Side-chain swaps in a nanobody against ribonuclease HI

The starting design was a 123-residue nanobody modelled against ribonuclease HI from Sphingomonadaceae, with its binding loops lying across a helical face and reaching the neighbouring strands. None of these binders was made or assayed, and every structure and outcome was computed.

Target: MSSVPLKLFFDGGCRPNPGRIEIGVVVRGVTHILDDCGHGTNSDAEWLAAIHALRVARELGAVSVDLRGDSALVVGQARGTARCRSAELRAHRDAFQTLAATFETVKIRHVGRSHNLAGIALARLHPR

Starting nanobody: QVQLVESGGGLVQAGGSLRLSCAASGSILIILEMGWYRQAPGKERELVAAITIFGSTDYADSVKGRFTISRDNAKNTVYLQMNSLKPEDTAVYYCNFYAITFADGRSRTGDYWGKGTPVTVSS

The predicted pose of the binder on its target:
């Protein structure tokens, strides 16, 4: 039975910043990419990736989730230890919280960049 | 952006059936709830039926046992099967999605409404 939280890695970015957003989620070794999510900042991309991770977890039927990302700011904002100082960031947090409320538990924590499988997967979209 | 388009309305005799459909287009990440509301002339808009992402349903008392709501998540579409129609069911029917959308780097959580489809039930 799946009382164990589902672990998901998320990463997002844009190059240049601001610019075209790319986001990725890795769960159970499977990569879930959304490219061309519009235009925004790295913070927008990281937030969209966190929300997308919850959407993927919902599609997989997870009850509890454990999210891992390498943006200390976005992780802190989602945990309530950092403020969202713009309307855009607050809208991301509101969307995240609304979707998170459909799960029994959602944990989110920071991991180093070299340990973020989603960031590694996104890097492979850009050869060299 | 997001647009909701209803279809399936029209004129039907009492005792007849209609099936309403409403499909969404645009940049929708996930739809948390879908529903049908109706508004008769001179009356306030009222909930007819709603269905959550988990499939839980809620119906107005006046339609229980006659109407069935269903959703197709892959097509972002909600349906309302309306059986044993009565003249009192005459109204404009509106679909409603409570959703999270992404548009140009922005998130929005909220309600989206269709333009409505008229249903007339003649005696």
């Amino acid at each position: 039975m799946s009382s164990v939280p589902l672990k998901l890695f998320f990463d997002g970015g844009c190059r240049p910043n601001p610019g075209r957003i790319e986001i990725g989620v890795v769960v159970r070794g499977v990569t879930h990419i959304l490219d061309d999510c519009g235009h925004g900042t790295n913070s927008d991309a990281e937030w969209l990736a966190a929300i997308h991770a919850l959407r993927v977890a919902r599609e997989l039927g997870a009850v509890s989730v454990d999210l891992r990302g390498d943006s200390a700011l976005v992780v802190g904002q989602a945990r309530g230890t950092a403020r969202c100082r713009s309307a855009e960031l607050r809208a991301h947090r509101d969307a995240f919280q609304t979707l998170a409320a459909t799960f029994e538990t959602v944990k989110i924590r920071h991991v180093g960049r070299s340990h973020n499988l989603a960031g590694i997967a996104l890097a492979r979209l850009h050869p060299r | 952006q997001v647009q909701l388009v209803e279809s399936g309305g029209g004129l039907v005799q009492a005792g007849g059936s209609l099936r309403l459909s409403c499909a969404a287009s645009g940049s929708i990440l996930i739809i948390l709830e879908m529903g049908w509301y109706r508004q008769a002339p001179g009356k306030e808009r009222e909930l007819v039926a709603a269905i959550t992402i988990f499939g839980s349903t809620d119906y107005a008392d006046s339609v229980k046992g006659r109407f069935t709501i269903s959703r197709d998540n892959a097509k972002n579409t909600v349906y309302l099967q309306m059986n044993s129609l009565k003249p009192e069911d005459t109204a404009v029917y509106y679909c409603n999605f409570y959703a999270i959308t992404f548009a140009d780097g922005r998130s929005r959580t909220g309600d989206y409404w269709g333009k409505g489809t008229p249903v007339t039930v003649s005696s």

Residues are numbered sequentially along each chain, without an antibody scheme. The binder's L29 and I30, in CDR1, covered target I51, R55, R58 and L99, and the L29 backbone hydrogen-bonded to R55. In CDR2, I53 and F54 leaned on target R58, with F54 also meeting T102. CDR3 placed I100 against target A95, F102 against L48 and I51, and T109 against T98. Its polar links ran from G105 to target C37 and H92, from R106 to E88, and from S107 to H92.

The first mutant, I100→F, had greatly reduced predicted binding. The isoleucine had rested on target A95, and with phenylalanine the binder could not be placed reliably. A rigid ring was probably too bulky so close to the helix.

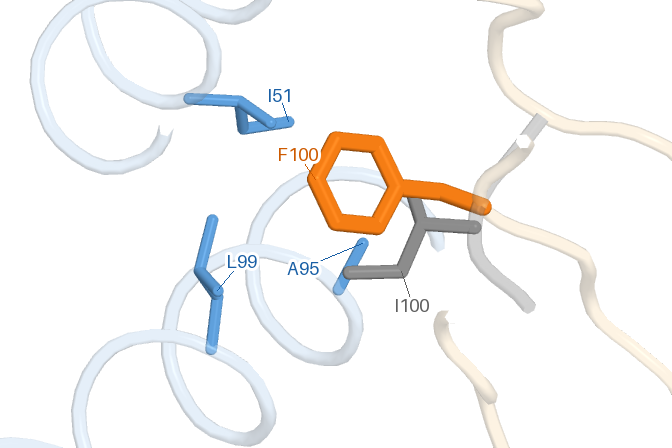
I100→F near target I51, A95 and L99, with the old side chain gray, the new one orange and target residues blue. In every panel, a dashed line is a polar contact in that particular model; the text counts only contacts that most of the models share.

L32→T + F54→Y + D104→Q was far inferior to the starting design by the score. Binder L32 and D104 had only grazed the target, whereas F54 had lain against target R58 and T102. No dependable complex emerged, and the loss could not be assigned to one swap.

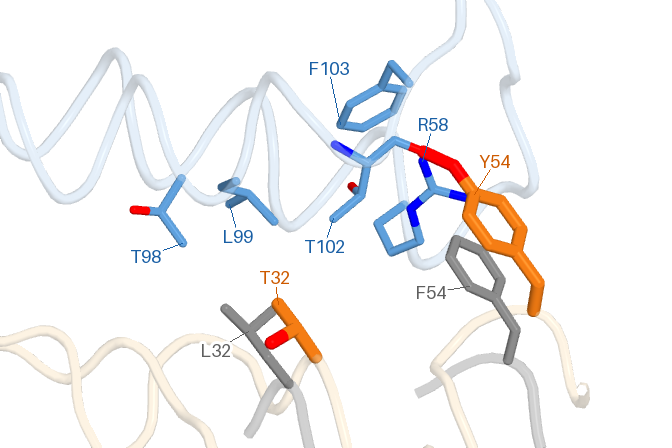
F54→Y and L32→T beside target R58, T98, L99, T102 and F103.

With F102→K, predicted binding was sharply reduced. The phenyl ring had covered target L48 and I51, and the lysine mutant found no convincing fit. These hydrocarbon side chains presumably offered a charged group nothing in return for shedding its water.

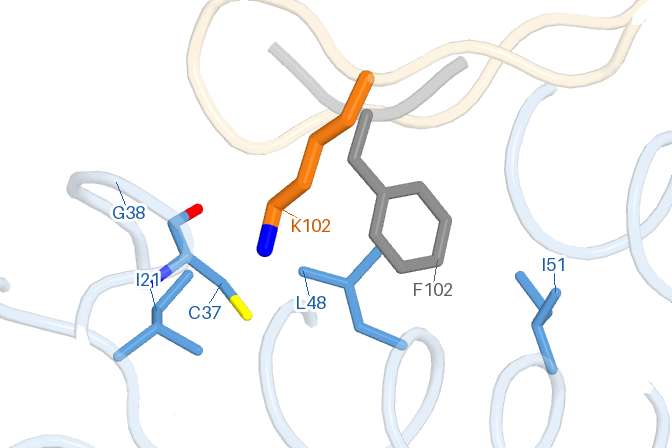
F102→K overlaid on the earlier pose, with target I21, C37, G38, L48 and I51.

Y98→F improved predicted binding and gave the best design so far. Either ring only brushed target T98, so that contact did not explain the benefit of removing the hydroxyl. Elsewhere, binder F102 now met target I21, L48 and H92, binder L29 lay against L48, and the G105 backbone paired with target H39 in place of C37. F98 was carried forward.

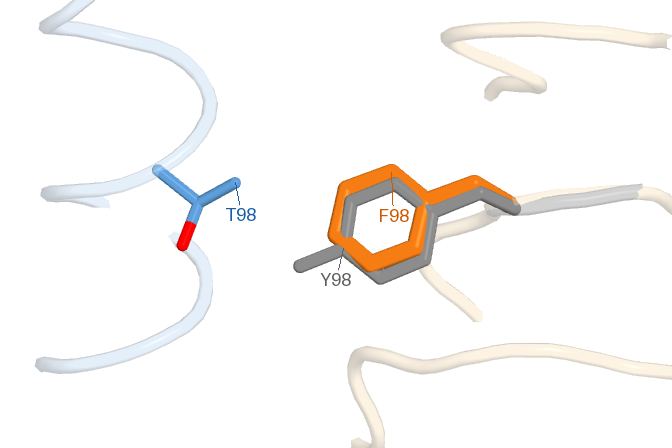
Y98→F next to target T98.

On that background, T52→N + T101→V + F102→W proved far inferior by the score. Of the original residues, only F102 had made steady contact, with target I21, L48 and H92. The mutant's placement was too uncertain to show which swap, or which combination, did the harm.

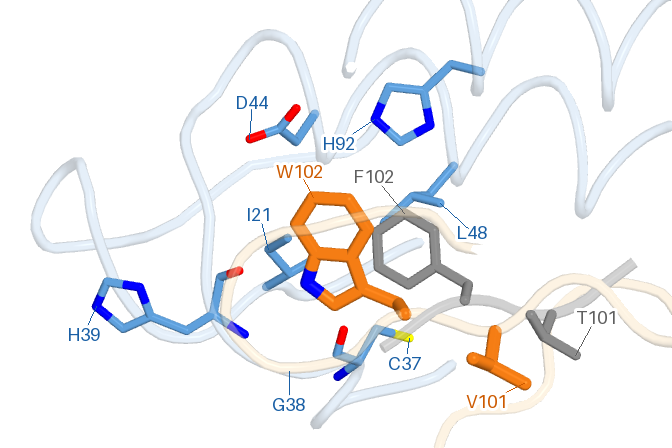
F102→W and T101→V with target I21, C37, G38, H39, D44, L48 and H92.

I100→W + G105→Y + S107→H reduced predicted binding by a wide margin. Binder I100 had sat on target A95, while G105 and S107 had both hydrogen-bonded to target H92. All three swaps added bulk where CDR3 approached closely, so crowding may explain why no credible pose remained.

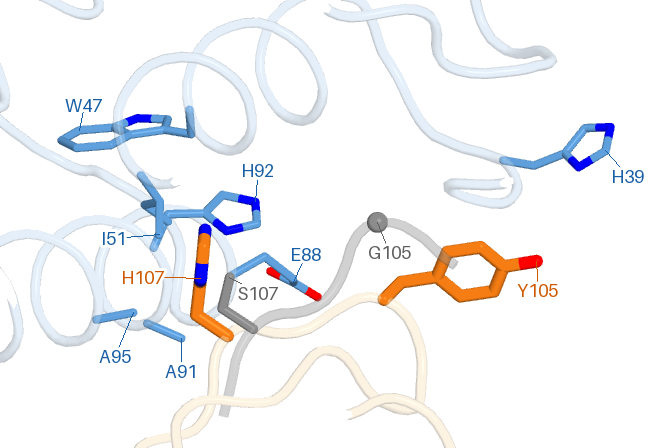
G105→Y and S107→H overlaid on the earlier pose, with target H39, W47, I51, E88, A91, H92 and A95.

F102→W alone left predicted binding essentially unchanged and was not kept. The indole retained target L48 but exchanged I21 and H92 for I23, L34 and C37, apparently an even trade. Tryptophan was therefore tolerated here, which suggested that the loss with T52→N and T101→V had involved one or both of those swaps.

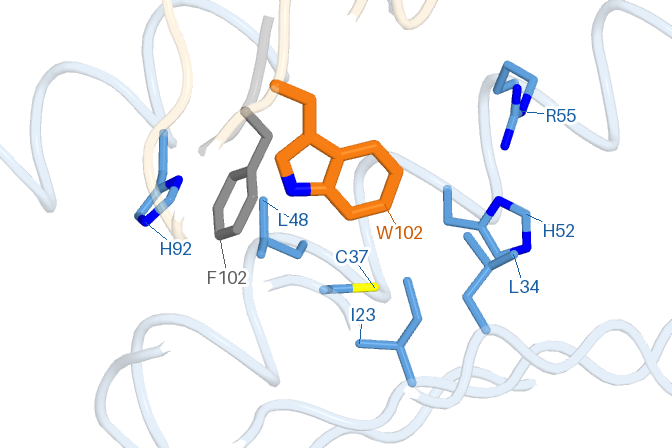
F102→W among target I23, L34, C37, L48, H52, R55 and H92.

The mutant F98→L + D104→P + G105→L was far inferior by the score and had no well-defined position on the target. Binder F98 and D104 had made only glancing contact, but the G105 backbone had bonded to target H39 and H92. Adding a proline while removing the adjacent glycine may have denied the loop the shape those bonds required.

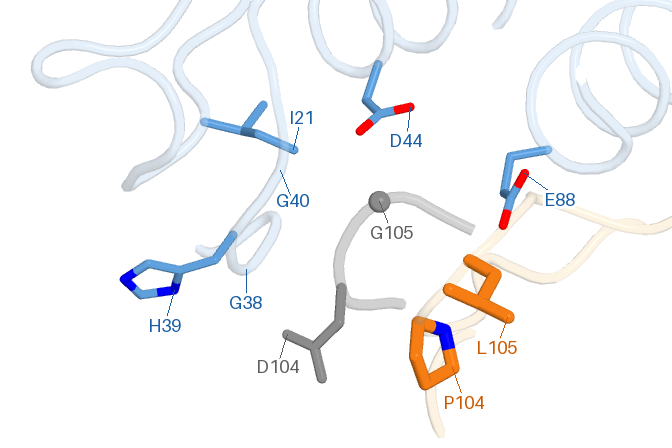
G105→L and D104→P overlaid on the earlier pose, with target I21, G38, H39, G40, D44 and E88.

After F102→A + R106→A + S107→L, predicted binding was greatly reduced. The swaps removed the ring against target L48, the charge paired with E88 and the hydroxyl suited to bonding with H92. The binder no longer docked convincingly, although the separate costs could not be told apart.

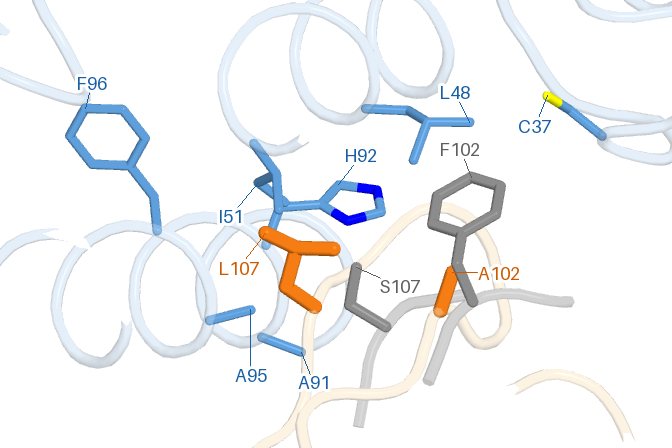
S107→L and F102→A overlaid on the earlier pose, with target C37, L48, I51, A91, H92, A95 and F96.

L29→R + L32→S + F54→W came out much inferior to the best design so far by the score, and yielded no trustworthy complex. Binder L29 had lain against target L48 and bonded through its backbone to R55, which might have repelled an incoming arginine. Tryptophan might also have overfilled the site by target R58 and T102.

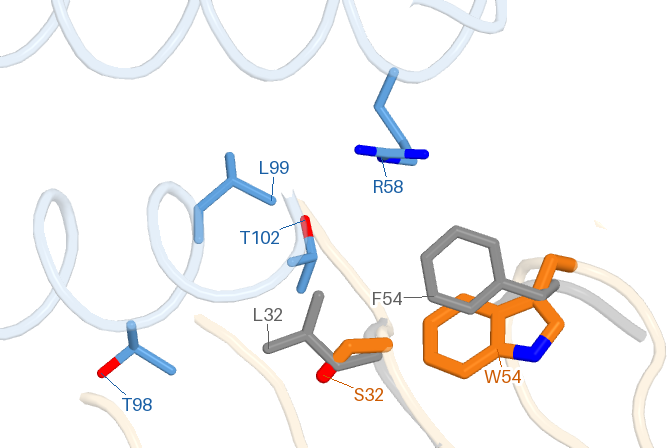
F54→W and L32→S overlaid on the earlier pose, with target R58, T98, L99 and T102.

For L29→V + F102→H + T109→V, predicted binding was heavily reduced, and the nanobody sat differently. Binder residue 29 moved from target L48 to C37 and G38, residue 109 moved from T98 to I51, and H102 merely skimmed target H39. Losing the hydrophobic anchor at binder position 102 could have contributed, but no swap was isolated.

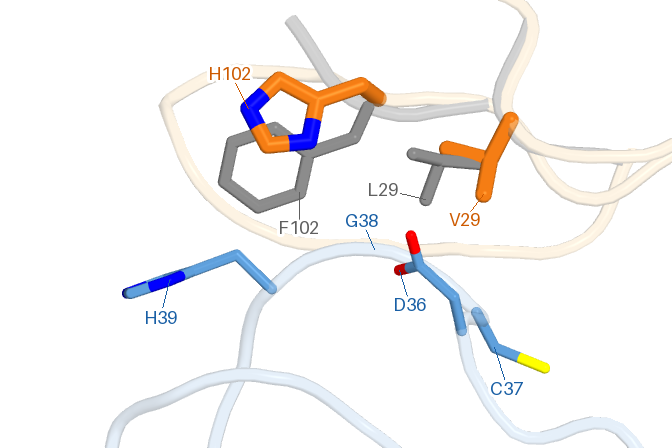
L29→V and F102→H near target D36, C37, G38 and H39, with the earlier binder overlaid on the mutant's pose.

The single swap D104→T reduced predicted binding. Aspartate and threonine both lay at the fringe of target C37, G38 and H39, so the contacts gave no clear reason. A β-branched residue may have suited this part of the loop less well.

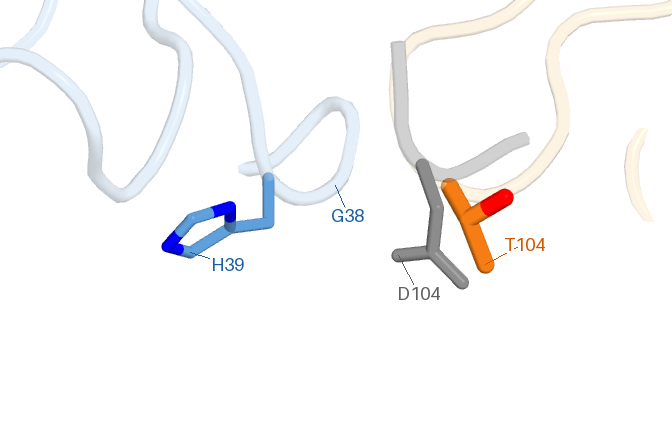
D104→T beside target G38 and H39.

L29→Y + L32→P + D104→Y was far inferior by the score. Binder L29 had fitted against target L48, while the other two residues had been peripheral. With no reliable model of the complex, crowding by the tyrosines and distortion of CDR1 by proline both remained possible.

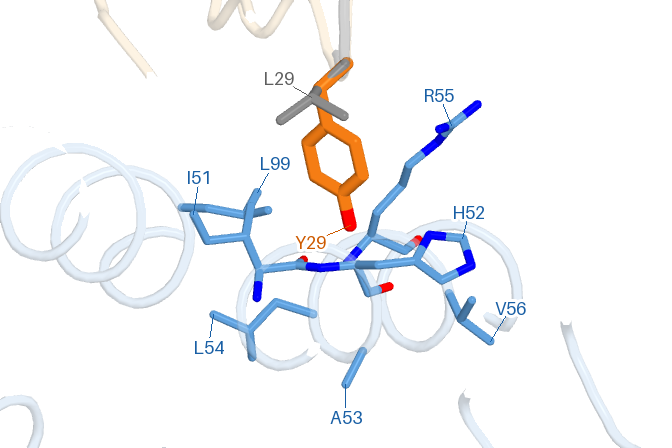
L29→Y overlaid on the earlier pose, with target I51, H52, A53, L54, R55, V56 and L99.

By itself, F54→Y greatly reduced predicted binding. The phenylalanine had nestled against target R58 and T102, and one added hydroxyl left the binder without a settled pose, perhaps because the group lacked room or a bonding partner. This swap might thus have sufficed for the loss in the second mutant.

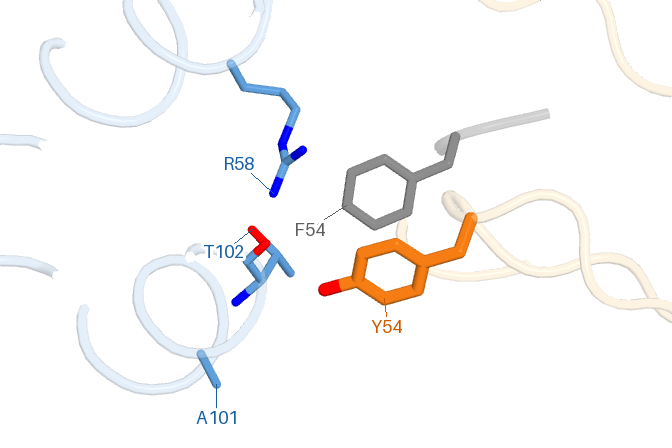
F54→Y near target R58, A101 and T102.

R106→K left predicted binding about the same, and arginine was retained. The salt bridge to target E88 disappeared, and the lysine made only passing contact with target H92. The bridge evidently contributed little, as is common for ion pairs exposed to water.

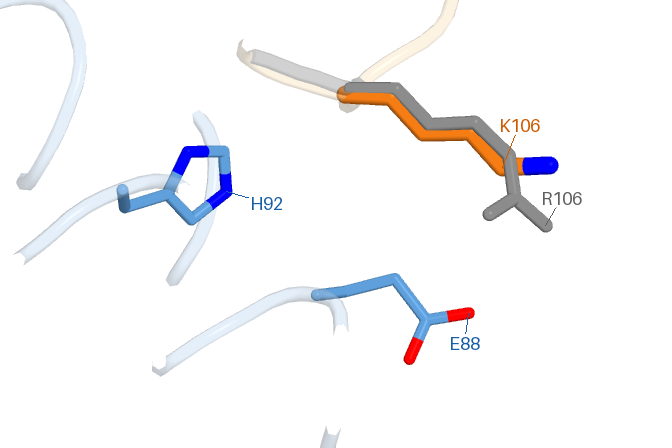
R106→K with target E88 and H92.

E33→D + F102→W + A103→P was superior by the score, and all three swaps were kept. Binder W102 met target I23, L34, C37 and L48, as it had alone, but now also reached I51 and H52. The backbone bond from binder L29 to target R55 was lost. Binder positions 33 and 103 made no steady target contact before or after. Since tryptophan alone had been neutral, one or both presumably helped indirectly, perhaps with proline holding the loop so that the indole seated more fully.

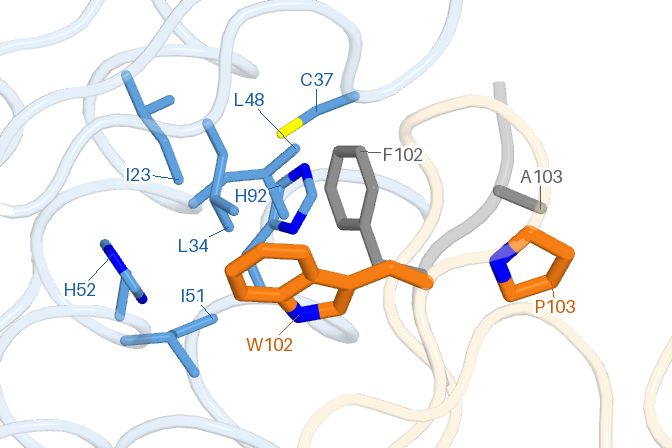
F102→W and A103→P with target I23, L34, C37, L48, I51, H52 and H92.

The best design overall thus carried E33→D + Y98→F + F102→W + A103→P. Its predicted binding was greatly improved over the start, although the interface was modelled with only moderate confidence.

Final nanobody: QVQLVESGGGLVQAGGSLRLSCAASGSILIILDMGWYRQAPGKERELVAAITIFGSTDYADSVKGRFTISRDNAKNTVYLQMNSLKPEDTAVYYCNFFAITWPDGRSRTGDYWGKGTPVTVSS

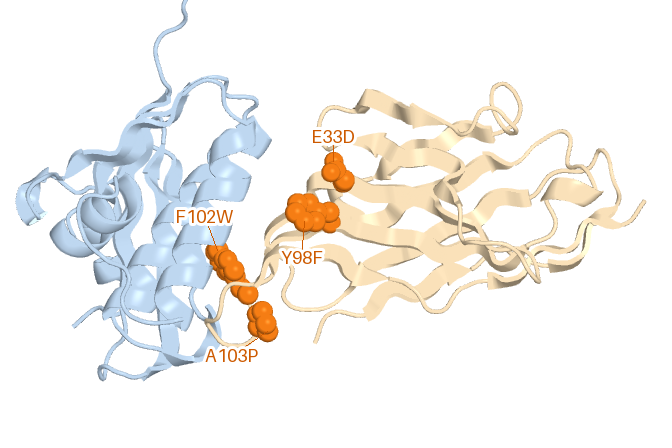
The final complex, with the target pale blue, the binder pale orange and the side chains that differ from the start as orange spheres.

For this target, the predictions favored a large hydrophobic ring at binder position 102, between the target's strand residues I23, L34 and C37 and its helical L48, I51 and H52. Tryptophan accompanied by D33 and P103 served best, and lysine fared poorly. Phenylalanine was preferred to tyrosine at binder positions 54 and 98, and isoleucine to phenylalanine at 100. Binder L29, I30, I53 and T109 completed the packing on the helices, although none was varied alone.

The favored design also kept compact hydrogen-bonding residues in CDR3: D104 bonded to the backbone of target H39, G105 to the backbone of C37, and S107 to H92. The salt bridge from binder R106 appeared dispensable. The predictions argued against a positive charge at binder position 102, a hydroxyl at 54, added bulk at 100 and threonine at 104, and, on the weaker evidence of combined swaps, against large side chains at 105 and 107.